The target is peptidase M4 from Oceanospirillales, and the sequence used here may be a single domain of it. The site combines helices and strands, with hydrophobic side chains lying among several aspartates. The binder is a nanobody (VHH) of 117 residues.

Target sequence: MPYLVKTLLLSLVCFAVGANADPQDKVDPDSAAELVDKGLIVSLDQLLAQHSVLTRNRMLDLELEQSDGEFTYEIEVLHADGHVSEYEFDAVTGELLQEVFGE

Starting nanobody: QLQLVESGGGLVQAGGSMRLSCAASGSFLFYAMGWHRQAPGKQRELVAAIFAIITDYDDSVKGRFTISRDNTKNTVYLQMNSLKVEDTAVYYCARAKLFNFGDGDYWGQGTQVTVSS

Residues are numbered sequentially along each chain, not by an antibody scheme. At the start, CDR1 lies against the target helix around P29 to V36, CDR2 against target L44 to T55, and CDR3 against the target strand at M59 to L62. All structures and outcomes here are computed, and none has been confirmed by experiment. Each candidate is built from and compared with the incumbent, the best design so far.

## Candidate 1: Y31S

The Y31S variant, modelled in complex with the target, is seemingly no different as a binder. In CDR1, Y31 rests on target P29 and hydrogen-bonds to target D30, and serine does neither. The pose shifts, bringing binder S27 onto those two residues while binder L29 and F30 lose some helix contact. The gains may offset the losses, and the starting design remains the incumbent.

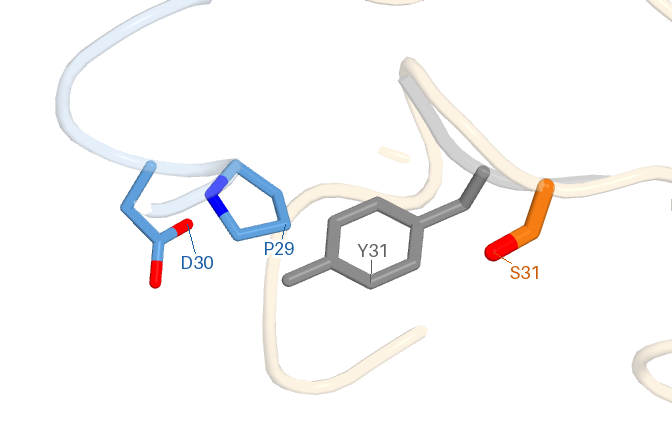
Y31S beside target P29 and D30, with the old side chain gray, the new one orange and target residues blue. Only one of the repeated predictions is pictured each time, with dashes for its possible hydrogen bonds; the text follows the consensus of the predictions, so the two can differ.

## Candidate 2: F28I+D56N

With F28I+D56N, the binder's predicted hold on the target tightens. CDR1 position 28 has no stable contact before or after. In CDR2, D56 touches target P2 and L4, whereas N56 has no lasting partner, and the pose shifts. Removing a negative charge may suit this acidic site, but the contacts do not explain the gain or credit either mutation. Both are carried forward.

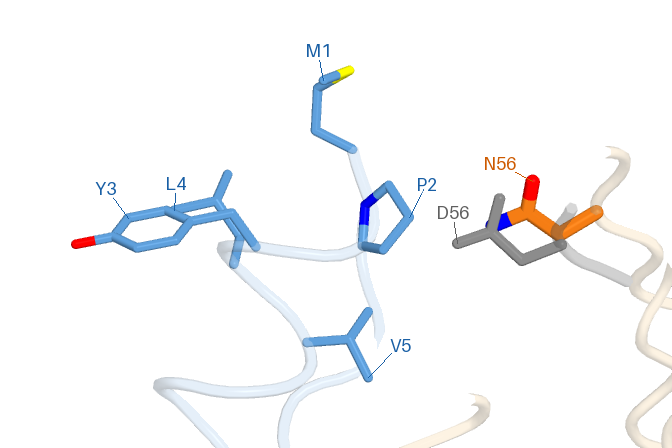
D56N with target M1 through V5.

## Candidate 3: A52R+I53Y

With A52R+I53Y in place, predicted binding falls sharply. In the incumbent's CDR2, A52 sits against target L44 and D45, and I53 against target D45, L48 and T55. The variant cannot be placed reliably on the target. Both replacements are bulkier and may crowd the helix, and neither is kept.

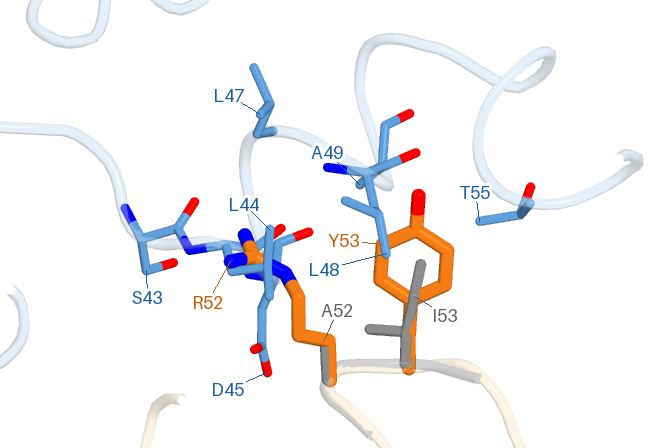
A52R+I53Y laid onto the incumbent's pose, near target L44, D45, L48 and T55.

## Candidate 4: S27D+Y31T

Modelled with the target, the S27D+Y31T variant is seemingly a far weaker binder and is dropped. Beforehand, binder S27 grazes target A33 and binder Y31 rests on target P29; afterwards the pose is uncertain. Since losing the tyrosine is tolerated in candidate 1, suspicion falls on the new aspartate, which target D30 may repel.

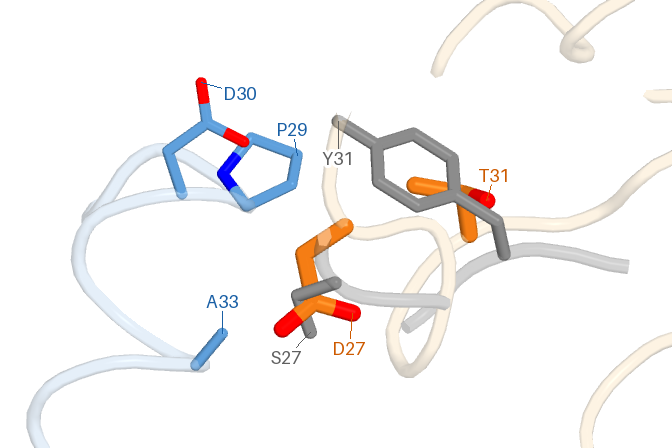
S27D+Y31T with target P29, D30 and A33.

## Candidate 5: F99H+N100S

With F99H+N100S, the modelled hold loosens. In CDR3, F99 lies against target M59 and D61. In a shifted pose, histidine hydrogen-bonds to D61 but leaves M59, while binder position 100 has no stable contact either way. The polar bond may not repay the lost hydrophobic contact, and the incumbent stays.

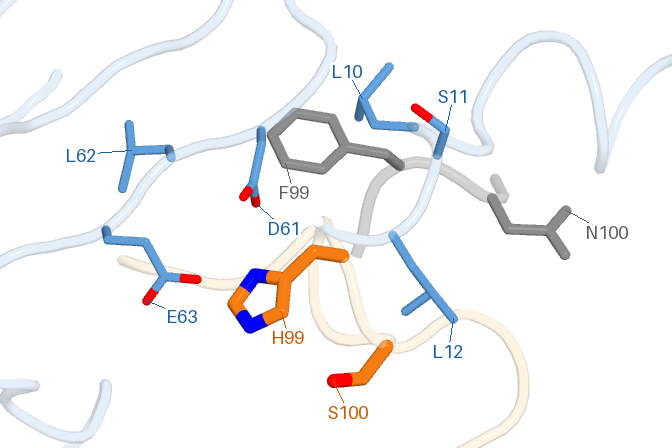
F99H+N100S near target D61, L62 and E63, with the old binder laid onto the new pose.

## Candidate 6: I54L+L98I

With I54L+L98I in place, expected binding falls. Leucine at binder position 54 keeps the contact with target L48 and adds target T55. Isoleucine at CDR3 position 98 reaches target M59 and L60, where leucine has no steady partner. These added contacts do not explain the decline, and the pair is discarded.

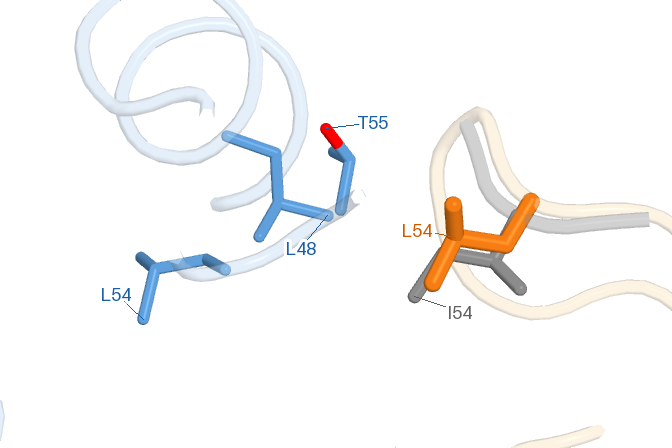
Binder I54L with target L48, L54 and T55.

## Candidate 7: S27D+F99L

The S27D+F99L variant appears a much weaker binder when modelled. It alters the light touch of binder S27 on target A33 and the packing of binder F99 against target M59 and D61, and no dependable pose emerges. S27D is shared with candidate 4, which adds to the case against aspartate there without isolating it. The incumbent stands.

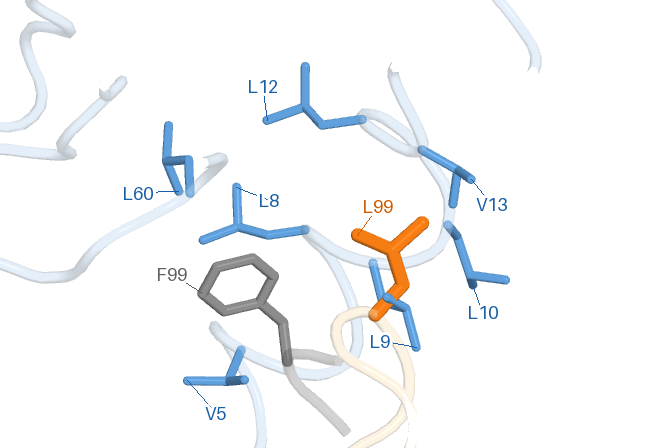
F99L laid onto the incumbent's pose, with target residues including L8, L9, L12 and L60.

## Candidate 8: F30Y+I54R

With F30Y+I54R, the predicted hold loosens greatly. Binder F30 occupies a largely hydrophobic pocket formed by target P29, A32, A33, V36, L44 and Y73, while binder I54 leans on target L48. The variant's placement is unresolved. Either a hydroxyl in that pocket or a charge beside the leucine could be costly, and neither is retained.

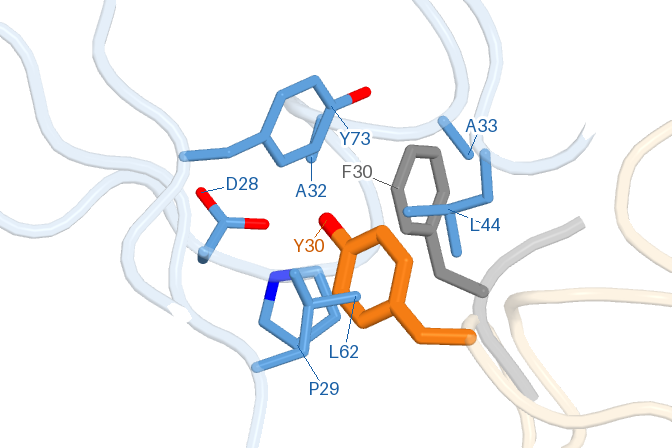
F30Y among target residues including P29, A32, A33, L44 and Y73.

## Candidate 9: F30S+L98F

With F30S+L98F in place, computed binding drops steeply, and the pair is set aside. No trustworthy pose results. Serine is probably too small and polar to fill the pocket of binder F30, although the bulk added at binder position 98, previously without a stable contact, may also matter.

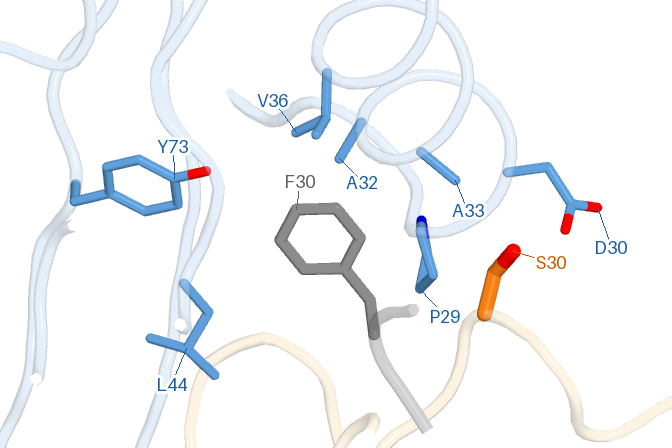
F30S with target P29, D30, A32, A33, V36, L44 and Y73.

## Candidate 10: F51R

The F51R variant, modelled in complex with the target, is seemingly a stronger binder. In CDR2, F51 presses against target L44 and M59, whereas arginine only brushes M59. Meanwhile binder L98 and F99 both gain contact with target L62. Removing the ring may let CDR3 settle onto the strand, and a positive charge may suit the acidic surroundings. This candidate becomes the incumbent.

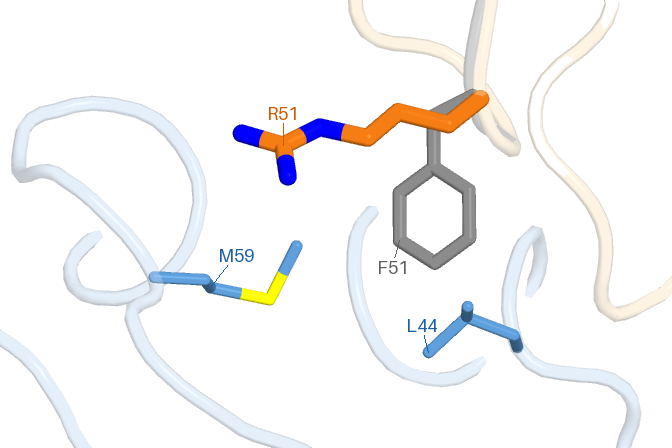
F51R with target L44 and M59.

## Candidate 11: F30M+I54W

With F30M+I54W, the modelled hold becomes far looser. The incumbent has F30 in its pocket and I54 against target L48 and T55, but the variant finds no convincing pose. Flexible methionine may be a poor substitute for a flat ring, or tryptophan may be too large. Neither is kept.

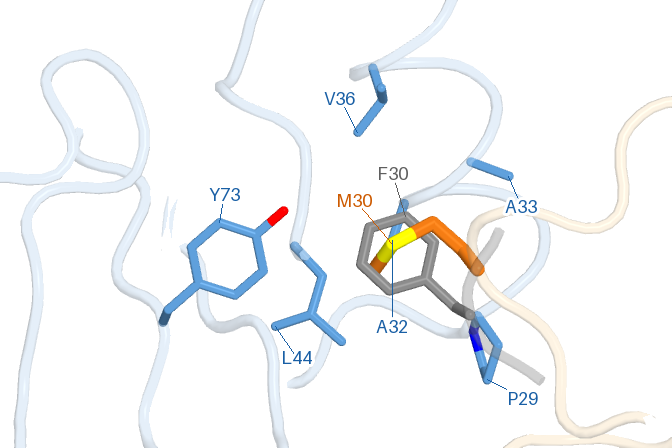
F30M with target P29, A32, A33, V36, L44 and Y73.

## Candidate 12: L98Y

With L98Y in place, predicted binding falls sharply. Binder L98 now rests on target L62, and this mutation alone leaves the pose uncertain. A larger ring with a polar tip probably fits badly where two leucines meet, so L98 stays.

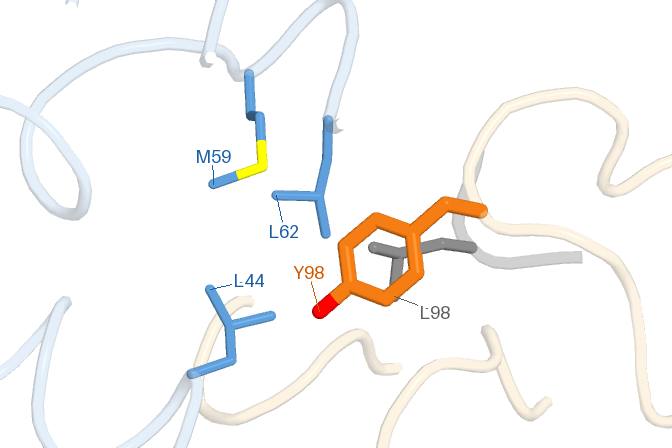
L98Y with target L44, M59 and L62.

## Candidate 13: A96S+F99L

In the modelled complex, the A96S+F99L variant is seemingly a stronger binder. CDR3 position 96 makes no lasting contact in either form. Binder L99 retains target M59 and D61 but gives up L60 and L62, while binder I53 gains target A49. A smaller hydrophobic residue may let the loops seat better, though neither mutation is tested alone. Both are carried forward, and the result further implicates S27D in candidate 7, albeit on a different background.

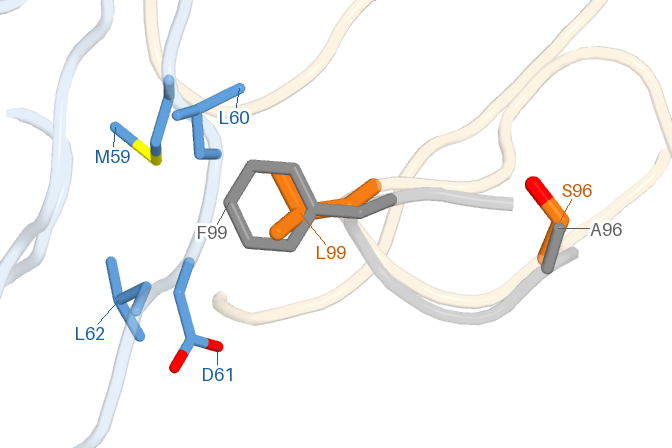
A96S+F99L with target M59 through L62.

## Candidate 14: L29F+L99F

With L29F+L99F, the expected hold loosens greatly, and the incumbent stays. Binder L29 lies on target A33 and V36, and binder L99 on target M59 and D61; the variant has no reliable placement. Earlier incumbents accommodate F99, so a ring crowding the helix from position 29 is the likelier cause of so large a loss.

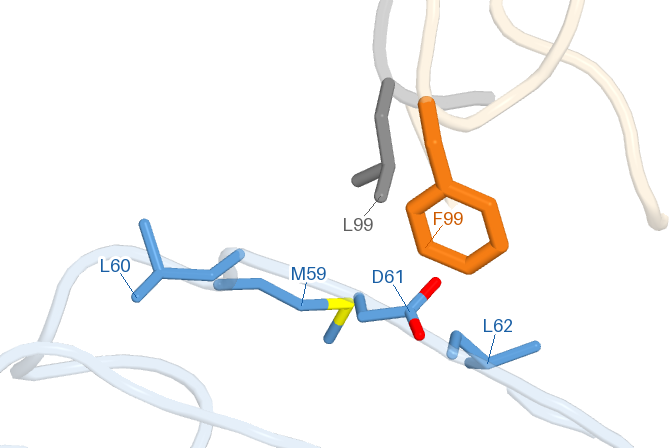
L99F laid onto the incumbent's pose, with target M59 through L62.

## Candidate 15: F30G

With F30G in place, computed binding falls steeply. Glycine removes the side chain that reaches from target P29 and V36 across to L44 and Y73, and the pose is no longer well defined. An empty pocket, perhaps with a floppier CDR1, is the likely reason. This single mutation gives the clearest case for keeping F30.

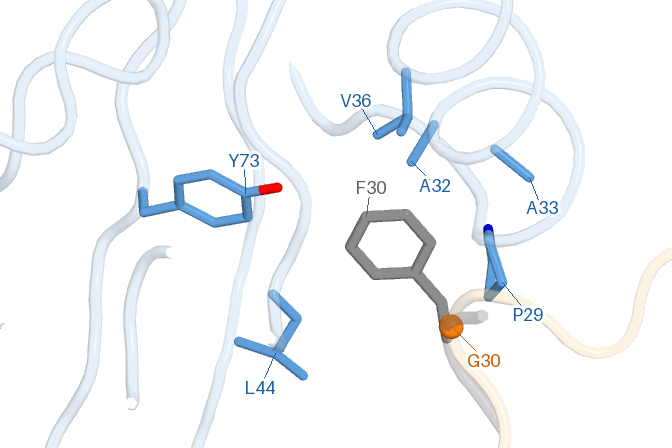
F30G laid onto the incumbent's pose, with target P29, A32, A33, V36, L44 and Y73.

## Candidate 16: L29I+I54A

The modelled L29I+I54A variant is seemingly a far weaker binder, and it is dropped. It lacks a dependable pose. Isoleucine branches nearer the backbone than leucine and may fit poorly on target A33 and V36, while alanine may fall short of target L48 and T55. The two effects cannot be separated.

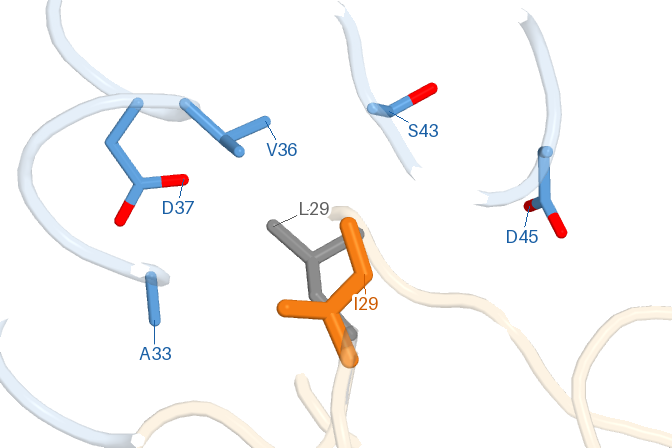
L29I with target A33, V36, D37, S43 and D45.

## Candidate 17: A52F

With A52F, the predicted hold on the target loosens greatly. Phenylalanine keeps alanine's contacts with target L44 and D45 and adds L48 and M59. However, binder I53 loses target A49, and binder L98 loses target L44. The ring seems to wedge in at its neighbours' expense, so A52 stays.

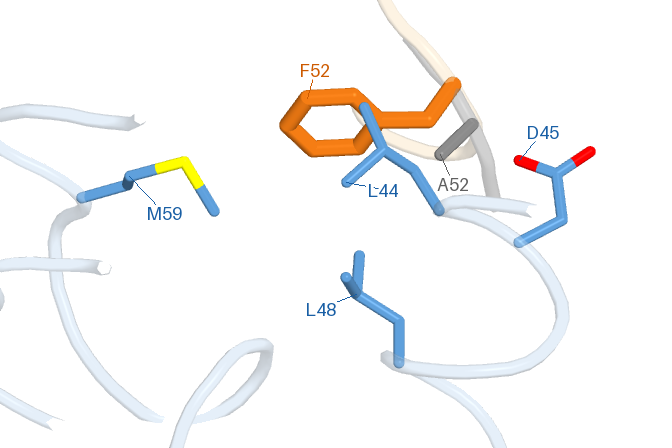
A52F with target L44, D45, L48 and M59.

## The final design and what the target wants

The best design is candidate 13, which carries F28I+F51R+D56N+A96S+F99L. It is predicted to bind far better than the start, with a confidently modelled interface.

Final nanobody: QLQLVESGGGLVQAGGSMRLSCAASGSILFYAMGWHRQAPGKQRELVAAIRAIITNYDDSVKGRFTISRDNTKNTVYLQMNSLKVEDTAVYYCARSKLLNFGDGDYWGQGTQVTVSS

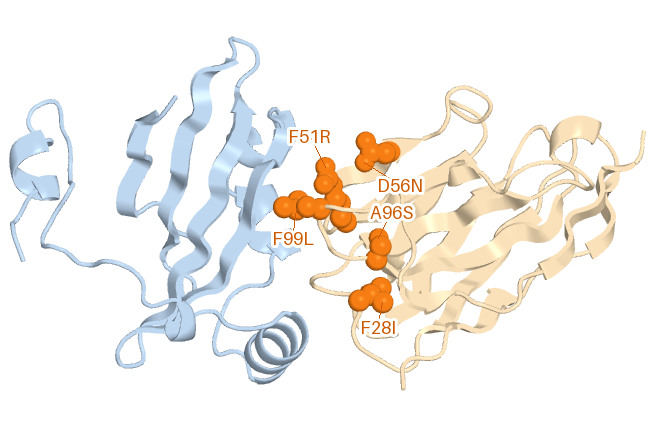
The whole final complex, with the target pale blue, the binder pale orange and side chains that differ from the start as orange spheres.

In CDR1, the predictions favor phenylalanine at position 30 for the hydrophobic pocket and leucine at 29 against target A33 and V36. Binder Y31 hydrogen-bonds to target D30 but appears less essential. In CDR2, they favor a small alanine at 52 and isoleucines at 53 and 54 over target L48 and T55. Framework R69 and N71, neither of them varied, meet target D45 with a salt bridge and a hydrogen bond respectively. In CDR3, the preference is for leucines, with 98 on target L44 and L62 and 99 on target M59 and D61. At binder position 51, arginine is favored over phenylalanine despite touching less.

The predictions argue against bulk at binder position 52, tyrosine at 98 and loss of the ring at 30. Paired mutations also cast doubt on aspartate at 27, histidine at 99 and replacements at 29 and 54. Overall, they favor hydrophobic side chains sized to fit, and possibly less negative charge near this acidic site, over simply adding contacts.